# A minibinder for a bacterial universal stress protein

The target is a universal stress protein from Myxococcota.

Target sequence: MHWKTILVPHDFSSSANHAAALARDEAKLHGGTIVLLHVVDLPRQLPQNAVIPTDSGAQLSVKDYATQSAQAHLEDLSARLAKDGVTATTAVRLGNAVDEINRYVDENSVSLIVMGTHGHTGIRAMLAGSVTEKVVRSAKVPVLTVRHPE

Starting binder sequence: MDVLEEIENAEVSVDISFEGKILVSAYEGSDGRVSLPVFERNYDDDDIILEAAERYPEDDDILSSMVSFGERLAERLAER

Here is the predicted structure of the unmutated complex.
């Protein structure tokens, strides 16, 4: 079985960048595709009607601004992957990271999740309660975790 | 040397897990050789429950894909 669709949850950290690079190298070898997923987790105390002015003078809800900002960041990452010869699509979800990652896998044809971690391998080296730890424990597809210093 | 201890001491390592268990690990050993142990352990437990190759025979599509993927990753790690 080849990894046809690789999900890379991305929080714009260096750890997520290492995971994306590993997924890129694998996808390039086998003609697989990457889905870059970011989950926006807004504070519960935030007023639902809160708005942010834009450079054009239009106003966006905080929800829409965060979603559009995340989408723009993912599209930039996708463009860099395309320069390396790898097709990557982007997705932004709102909610709890673990729940939305697992929901994405349930609703889509994902063959592999690739995530980064700090420190040692396995769950005992992961930060307790981290998104990576919880995904590893709960995912219904294989999860590749990569530990890289720095 | 304990395989788990070697994995923990490696500078760069990759684990491939399925259904809450680690089945394949790729790491660079202290002698500079890249290792790809195939085993089964719970994330919370250091004991190797059973060799993945015995439970998931070589012709098993999931295990075969995970091992093949891990072999290519180990080769890329060794090239660094």
């Amino acid at each position: 079985m080849h990894w046809k669709t690789i999900l890379v949850p991305h929080d714009f950290s260096s750890s997520a960048n290492h995971a994306a690079a590993l997924a890129r190298d694998e996808a390039k070898l086998h003609g697989g595709t990457i889905v870059l997923l970011h989950v926006v987790d807004l504070p519960r105390q935030l007023p639902q009607n809160a708005v942010i002015p834009t450079d054009s003078g239009a106003q966006l809800s905080v929800k829409d601004y965060a979603t559009q900002s995340a989408q723009a960041h993912l599209e930039d990452l996708s463009a860099r992957l395309a320069k390396d010869g790898v097709t990557a699509t982007t997705a932004v979800r709102l909610g709890n990271a673990v729940d939305e990652i697992n929901r994405y896998v349930d609703e889509n044809s994902v063959s592999l999740i690739v995530m980064g971690t700090h420190g040692h391998t396995g769950i005992r080296a992961m930060l307790a309660g981290s998104v990576t730890e919880k995904v590893v424990r709960s995912a219904k597809v294989p999860v590749l975790t990569v530990r890289h210093p720095e | 040397m304990d395989v788990l201890e070697e994995i923990e001491n490696a500078e760069v390592s990759v684990d491939i897990s399925f259904e809450g268990k680690i089945l394949v690990s790729a790491y660079e050993g202290s002698d500079g050789r890249v290792s790809l142990p195939v085993f089964e352990r719970n994330y919370d437990d250091d004991d190797i429950i059973l060799e993945a190759a015995e439970r998931y025979p070589e012709d098993d599509d999931i295990l075969s894909s995970m091992v093949s993927f891990g072999e290519r990753l180990a080769e890329r790690l060794a090239e660094r």

Everything below, structures and outcomes alike, is computed rather than measured: these are plausible predictions from a structural model, and none has been checked at the bench.

## Where helix 1 gives way to the first strand

Binder Ala10 sits in the short loop between helix 1 and strand 1, where its backbone hydrogen-bonds to target Arg147. The opening round is a single swap, alanine 10 to tryptophan, made in the template, meaning the best design so far. Does this swap tend to improve binding to the target, or to spoil it?

Prediction: it tends to spoil it, and by a large margin, so the template stays as it was. The model gives no reliable placement for the tryptophan, so its new contacts can't be read. A likely reason is bulk: alanine is tiny, and a large ring system may not fit so close to the target.

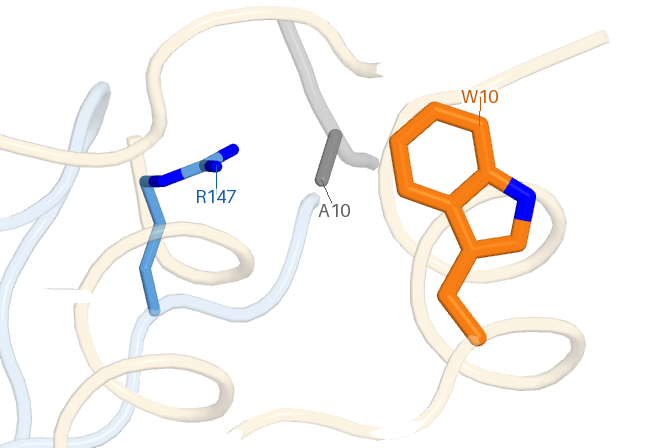
Binder alanine 10 to tryptophan, laid onto the earlier design's pose, with the old side chain in gray, the new one in orange and target Arg147 in blue. In every panel, a dashed line is a polar contact in that particular model; only those that persist from model to model count as bonds in the text.

The next round returns to the same loop residue, with its backbone hydrogen bond to target Arg147, and tries alanine 10 to aspartate. Does the swap raise, lower or preserve binding?

Prediction: it lowers it, and the template is kept. Aspartate brings a negative charge near a positively charged arginine, which might sound helpful, yet the modelled result is still a loss. Again the new side chain has no dependable position. Aspartate too is larger than alanine, so crowding remains a reasonable inference for both swaps.

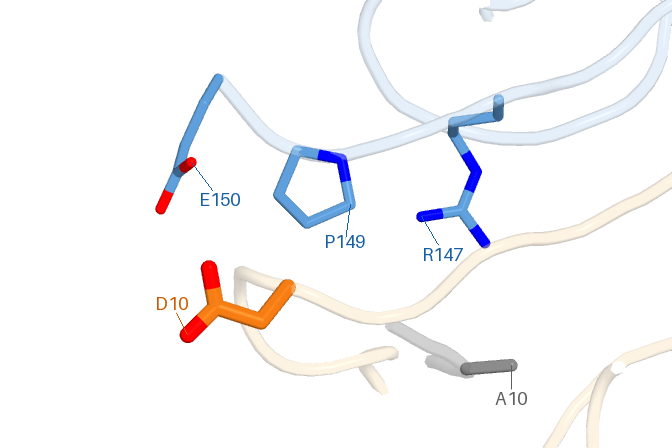
Binder alanine 10 to aspartate, laid onto the earlier design's pose, near target Arg147, Pro149 and Glu150.

## Helix 3 and helix 2

Binder Ser65 lies on helix 3. Its side chain hydrogen-bonds to the backbone of target Met1 and rests against Met1 and Trp3. The swap is serine 65 to threonine, which keeps the hydroxyl and adds a methyl group. Would one anticipate weaker binding than the template's?

Prediction: no, comparable binding is anticipated, and the template is not replaced. Threonine keeps the hydrogen bond to Met1 and the contact with Trp3, though it no longer leans on Met1's side. Elsewhere, binder Tyr43 picks up a contact with target Glu133. The shared hydroxyl probably explains why so little changes.

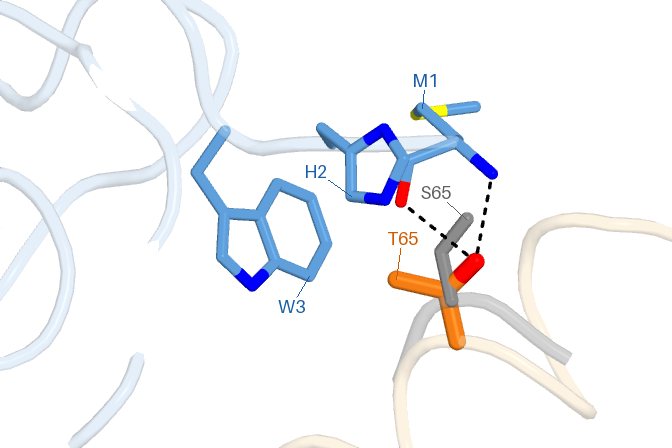
Binder serine 65 to threonine, beside target Met1, His2 and Trp3.

Binder Asp46, on helix 2, forms a salt bridge with target Arg124. This round makes one swap, aspartate 46 to tyrosine. Is it expected to increase the binder's affinity for the target?

Prediction: no; a decrease is expected, and the template carries on unchanged. The tyrosine's position is too uncertain to list contacts for it. The simplest inference is about charge: tyrosine is normally neutral, so it can't replace the acid that pairs with Arg124.

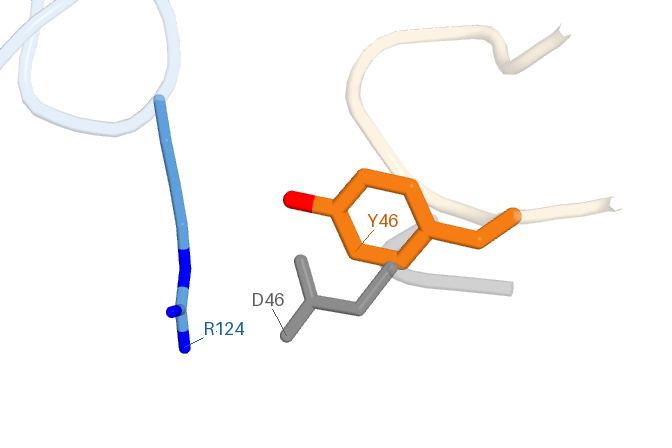
Binder aspartate 46 to tyrosine, facing target Arg124.

## Along the first strand and its neighbors

Three swaps arrive together here: valine 12 to isoleucine, tyrosine 43 to arginine and aspartate 61 to glutamate. In the template, binder Val12 on strand 1 packs against target His148. Binder Tyr43, in a loop, covers target Ile123 and Val136, while binder Asp61, in another loop, only grazes target Met1. In which direction does the trio push binding?

Prediction: downward, so none of the three is carried forward. The model doesn't settle on positions for the new side chains, and the round can't say which swap does the harm. One candidate is position 43, where a charged arginine replaces an aromatic ring that sat on two greasy target residues.

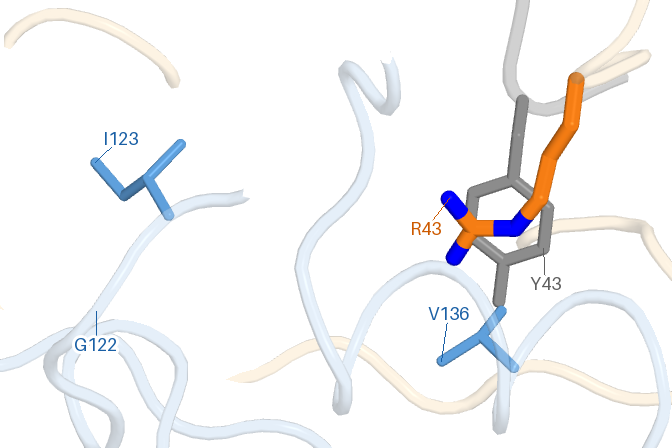
Binder tyrosine 43 to arginine, near target Gly122, Ile123 and Val136.

Binder Phe18 sits near the end of strand 1 and packs on target Val141 and Pro142. The swap is phenylalanine 18 to alanine, which removes the whole ring. Does that tend to improve or spoil binding?

Prediction: it tends to spoil it, heavily, and the template keeps its phenylalanine. Alanine's own contacts can't be read with any assurance. The likely cause is lost hydrophobic surface, since a single methyl group covers far less of Val141 and Pro142 than an aromatic ring does.

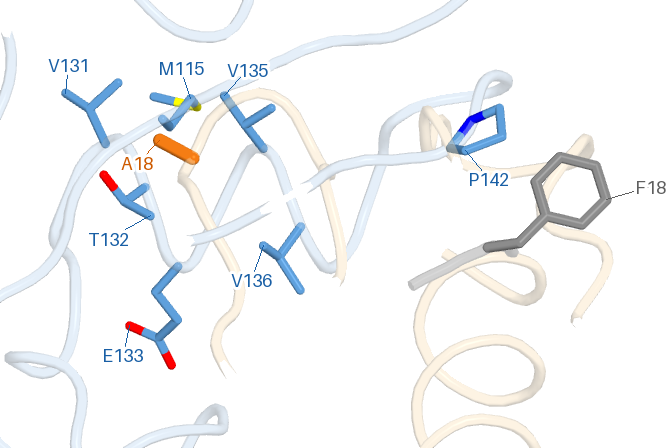
Binder phenylalanine 18 to alanine, laid onto the earlier design's pose, with target Val136 and Pro142 among the residues drawn.

Another trio follows: aspartate 15 to isoleucine, phenylalanine 18 to histidine and arginine 76 to tryptophan. Binder Asp15, in the middle of strand 1, pairs backbone to backbone with target Thr145. Phe18 makes the contacts just described. Binder Arg76, on helix 3, packs on target Asp25 and forms a salt bridge with it. Do these swaps together raise, lower or preserve binding?

Prediction: they lower it by a wide margin, and the template stands. No trustworthy arrangement emerges for the three new residues. Tryptophan can't supply the positive charge that paired with Asp25, which may be part of the loss, but the swaps were never separated.

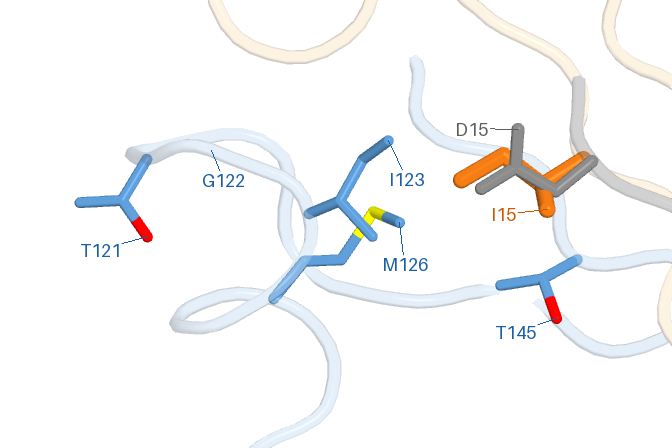
Binder aspartate 15 to isoleucine, near target Thr121, Gly122, Ile123, Met126 and Thr145.

The next round combines glutamate 8 to aspartate, valine 12 to leucine and aspartate 44 to glutamate. Binder Glu8, on helix 1, packs on target Arg124 and forms a salt bridge with it. Val12 rests on target His148, and binder Asp44, in a loop, has a salt bridge with target Arg137. All three swaps keep the general character of the side chain. Would one anticipate weaker binding than the template's?

Prediction: yes, weaker binding is anticipated, and the template is retained. The replacements can't be placed reliably. Both acids keep their charge but change length, so a poorer reach to the arginines is possible. The leucine could equally be at fault.

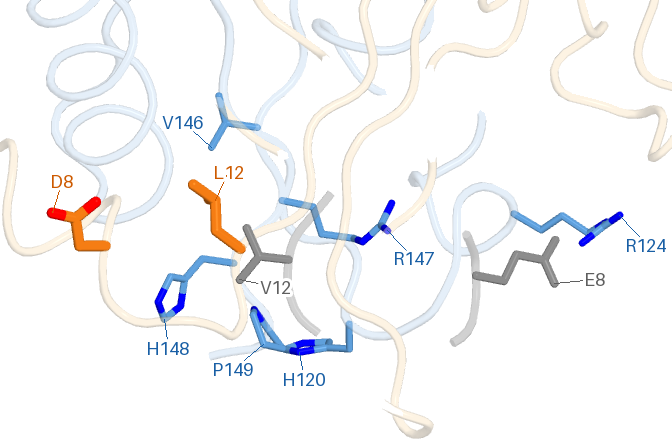
Binder valine 12 to leucine and glutamate 8 to aspartate, near target Arg124, Arg147 and His148.

## The loop at position 11

Binder Glu11 is the last loop residue before strand 1. Its backbone hydrogen-bonds to target Arg147, and its side chain packs on target Pro149. Is the swap glutamate 11 to histidine expected to increase affinity for the target?

Prediction: no; a decrease is expected, and glutamate 11 stays in the template. Histidine's contacts are left unresolved. The swap removes a negative charge close to target Arg147, and that loss is a plausible reason for the weaker modelled binding.

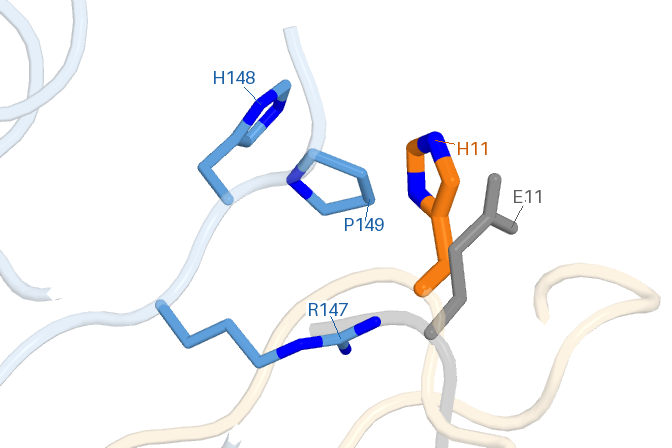
Binder glutamate 11 to histidine, near target Arg147, His148 and Pro149.

The same position is tried again with glutamate 11 to proline, starting from the same backbone hydrogen bond to Arg147 and the same packing on Pro149. In which direction does this swap push binding?

Prediction: downward, leaving the template untouched. Here too the model offers no firm position for the new residue. Proline, like histidine, lacks glutamate's negative charge, so the same inference covers both swaps.

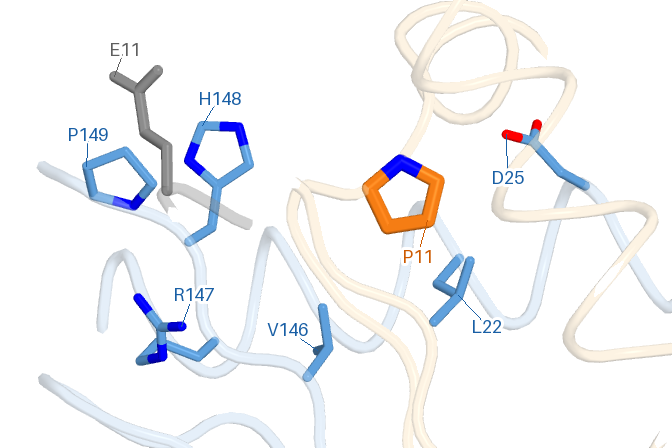
Binder glutamate 11 to proline, laid onto the earlier design's pose, with target Arg147, His148 and Pro149 among the residues drawn.

Position 11 now changes along with two others: glutamate 11 to aspartate, aspartate 15 to serine and glutamate 19 to glycine. Glu11 has the contacts already described, and Asp15 pairs through its backbone with target Thr145. Binder Glu19, in the loop after strand 1, has no steady contact with the target. Does the trio tend to improve or spoil binding?

Prediction: it tends to improve it, so all three swaps enter the template. Asp11 now touches Arg147, His148 and Pro149 only lightly, Ser15 keeps the backbone pairing with Thr145, and Gly19 brushes target Ala139.

Other contacts shift as well. Binder Tyr56 gains a side-chain hydrogen bond to the backbone of target Ser111 and packs on Pro142, and Glu8 gains a backbone hydrogen bond to Arg147. In exchange, Ile7 loses its backbone bond to Arg147, Ser13 loses one of its two hydrogen bonds there, and Val14 loses its packing on Val146. With gains and losses mixed and three swaps made at once, no single one earns the credit.

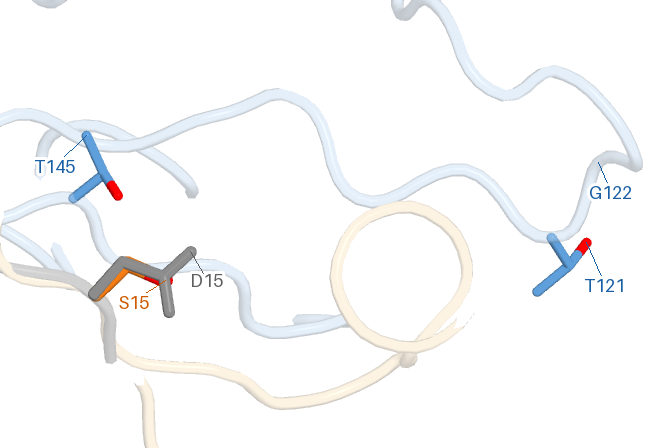
Binder aspartate 15 to serine, near target Thr121, Gly122 and Thr145.

## Helix 3 and strand 2

In the updated template, binder Arg72 on helix 3 makes only faint contact with target Glu26, Leu29 and His30. The swap is arginine 72 to histidine. Does it raise, lower or preserve binding?

Prediction: it raises it, and histidine 72 joins the template. His72 hydrogen-bonds to target Glu26 and packs against it, a more definite contact than the arginine had, and probably a reason for the gain. Glu8 also regains its packing and salt bridge with Arg124, and Ile7 its backbone bond to Arg147, while Tyr56 loses its contacts with Ser111 and Pro142.

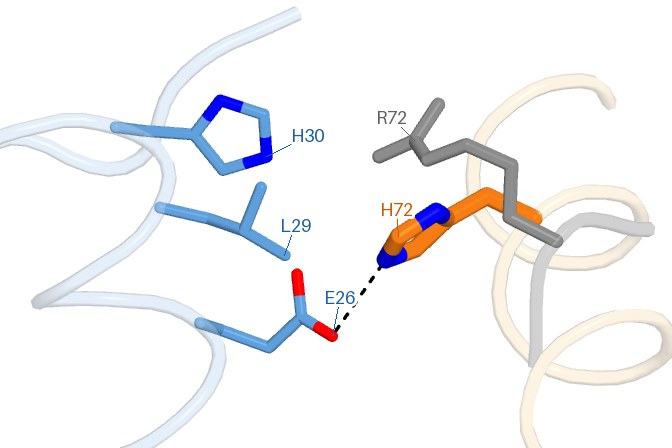
Binder arginine 72 to histidine, near target Glu26, Leu29 and His30.

Binder Gly29 is on strand 2, with no steady contact to the target. The round swaps glycine 29 to aspartate. Would one anticipate weaker binding than the template's?

Prediction: no; one would anticipate better binding, and aspartate 29 is carried forward. The contacts don't explain it. Asp29 touches nothing on the target, and the model even loses Ile7's backbone bond to Arg147 and Val12's packing on His148. An effect within the binder itself is possible, but nothing here shows one.

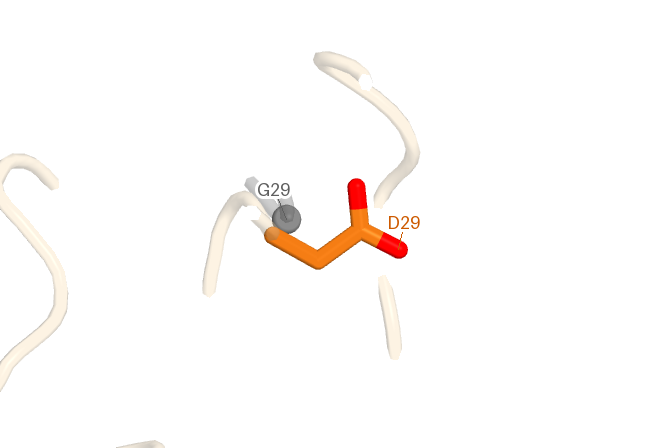
Binder glycine 29 to aspartate, with no target residue close enough to be drawn.

## The end of strand 1, and helix 2

Binder Phe18 still packs on target Val141 and Pro142. This round tries a larger aromatic, phenylalanine 18 to tryptophan. Is the swap expected to increase affinity for the target?

Prediction: no; a large decrease is expected, and phenylalanine remains in the template. The contact picture alone wouldn't suggest it. Trp18 still packs on Val141 and Pro142, and adds a side-chain hydrogen bond to the backbone of target Lys140. Ile7 regains its backbone bond to Arg147, while Leu73 loses packing on Glu26. Perhaps the extra bulk strains the fit, but the listed contacts don't prove it.

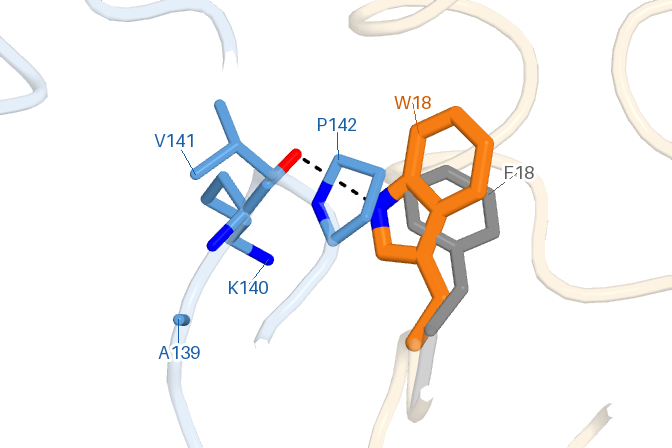
Binder phenylalanine 18 to tryptophan, near target Ala139, Lys140, Val141 and Pro142.

One residue earlier, binder Ser17 pairs backbone to backbone with target Val143. The swap is serine 17 to isoleucine. In which direction does it push binding?

Prediction: nowhere; it stays about level, and the template keeps its serine. Ile17 preserves the backbone pairing and adds packing on target Val136. That new greasy contact brings no visible benefit, and the contacts don't say why.

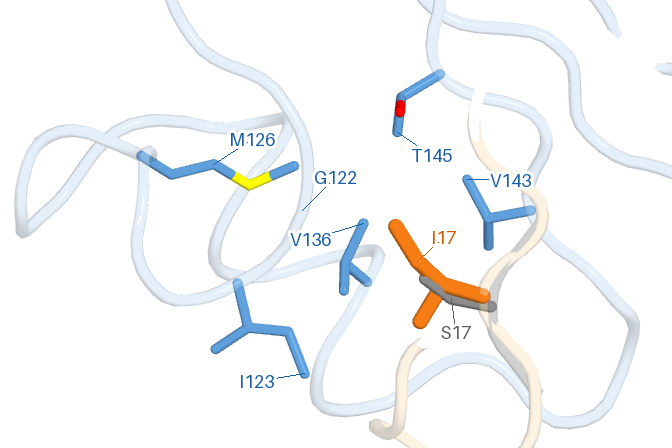
Binder serine 17 to isoleucine, with target Val136 and Val143 among the residues drawn.

Binder Arg55, on helix 2, packs on target Val141. The swap is arginine 55 to proline. Does it tend to improve or spoil binding?

Prediction: it tends to spoil it badly, and the template is unchanged. Proline's placement is unclear. Its small ring can't reproduce arginine's long side chain, and proline often disrupts helices, so the damage may come from lost packing, a disturbed helix or both.

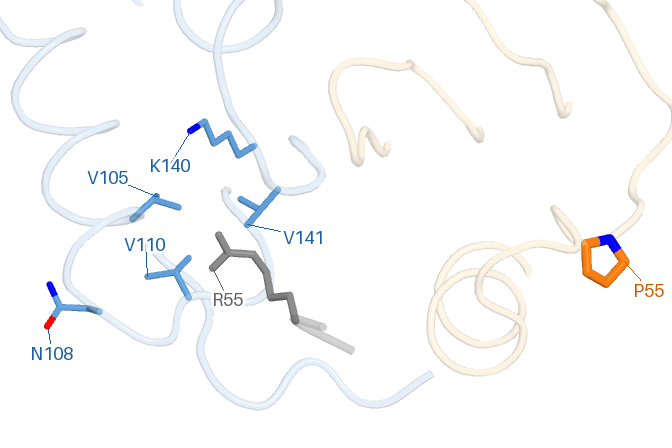
Binder arginine 55 to proline, laid onto the earlier design's pose, with target Lys140 and Val141 among the residues drawn.

## Combined changes on strand 1 and beyond

This round joins isoleucine 16 to valine, phenylalanine 18 to tryptophan and leucine 73 to valine. Binder Ile16, on strand 1, lightly touches target Pro142, Val143 and Leu144. Phe18 covers Val141 and Pro142, and Leu73, on helix 3, packs on target Glu26 and Leu144. Do the three raise, lower or preserve binding?

Prediction: they lower it severely, and the template holds. The new side chains have no settled contacts. Tryptophan 18 was already predicted to be very harmful alone, so it probably contributes. Whether the two trimmed side chains add to the damage can't be told.

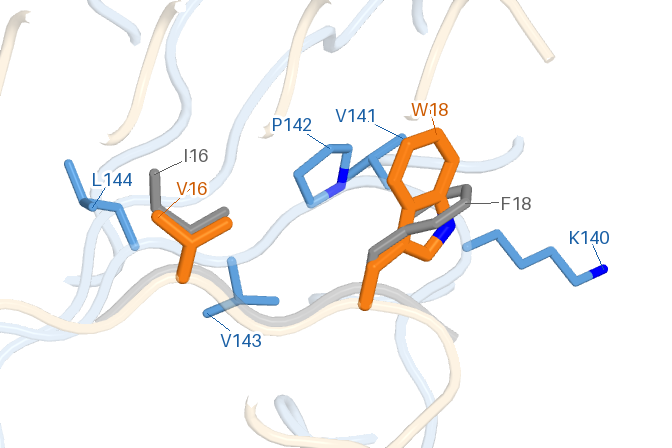
Binder phenylalanine 18 to tryptophan and isoleucine 16 to valine, near target Lys140 through Leu144.

Another trio changes asparagine 9 to arginine, serine 13 to valine and serine 15 to aspartate, the last restoring the starting residue. Binder Asn9, at the end of helix 1, barely reaches target His120. Ser13 and Ser15 pair through their backbones with target Arg147 and Thr145. Would one anticipate weaker binding than the template's?

Prediction: yes, much weaker binding is anticipated, and the template is kept. Both backbone pairings survive, and Val13 even packs on Arg147. Arg9 has no steady contact, and on helix 3 His72 loses its hydrogen bond and packing on Glu26, while Leu73 loses its packing there. Those losses may matter, but they don't reveal which swap is responsible.

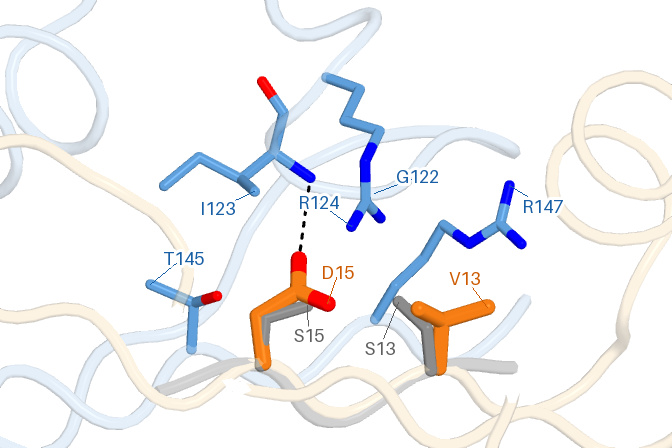
Binder serine 15 to aspartate and serine 13 to valine, near target Arg124, Thr145 and Arg147.

## The final design

The overall best is the template left standing here. It carries aspartate 11, serine 15, glycine 19, aspartate 29 and histidine 72, and is predicted to bind far better than the starting design.

Final binder sequence: MDVLEEIENADVSVSISFGGKILVSAYEDSDGRVSLPVFERNYDDDDIILEAAERYPEDDDILSSMVSFGEHLAERLAER

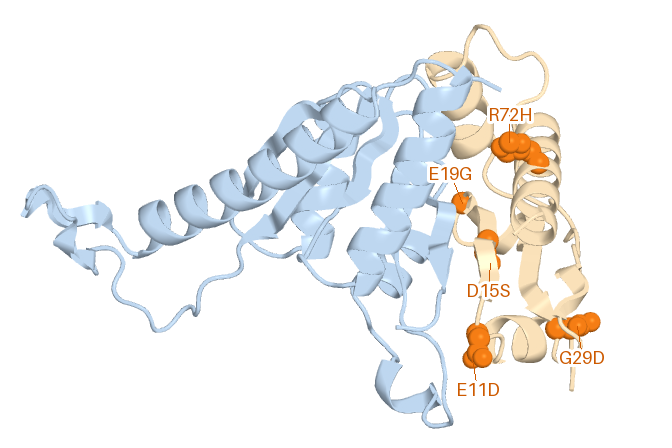
The whole final complex, with the target in pale blue, the binder in pale orange and the side chains that differ from the start as orange spheres.

## What this target wants from a binder

The predictions favor a binder strand laid along target residues 143 to 147. In the final model, binder Ser13, Ser15 and Ser17 pair through their backbones with Arg147, Thr145 and Val143. Position 17 tolerates either serine or isoleucine. Serine 15 appears in the improved trio and aspartate 15 in a failed one, a hint in serine's favor rather than proof.

At the strand's end, target Val141 and Pro142 favor phenylalanine at position 18. Alanine and tryptophan each fail alone, and histidine fails in company, so avoid both trimming and enlarging this side chain. Nearby, arginine 55 packs on Val141, and proline there is best avoided.

At the other end, keep position 10 small, and position 11 acidic. Histidine and proline fail at 11, while aspartate succeeds as part of a trio. An acid at position 8 suits target Arg124, and glutamate is the safer choice, though its shorter cousin was tested only alongside other swaps.

On helix 3, histidine 72 suits target Glu26, and arginine 76 forms salt bridges with Asp25 and Glu26. Phenylalanine 69 packs on Trp3, Glu26, Leu112 and Leu144; it was never varied, so its importance is inferred from contacts alone. Aspartate 29 is a reminder that a helpful swap need not touch the target, and tryptophan 18 that keeping contacts doesn't guarantee a good prediction.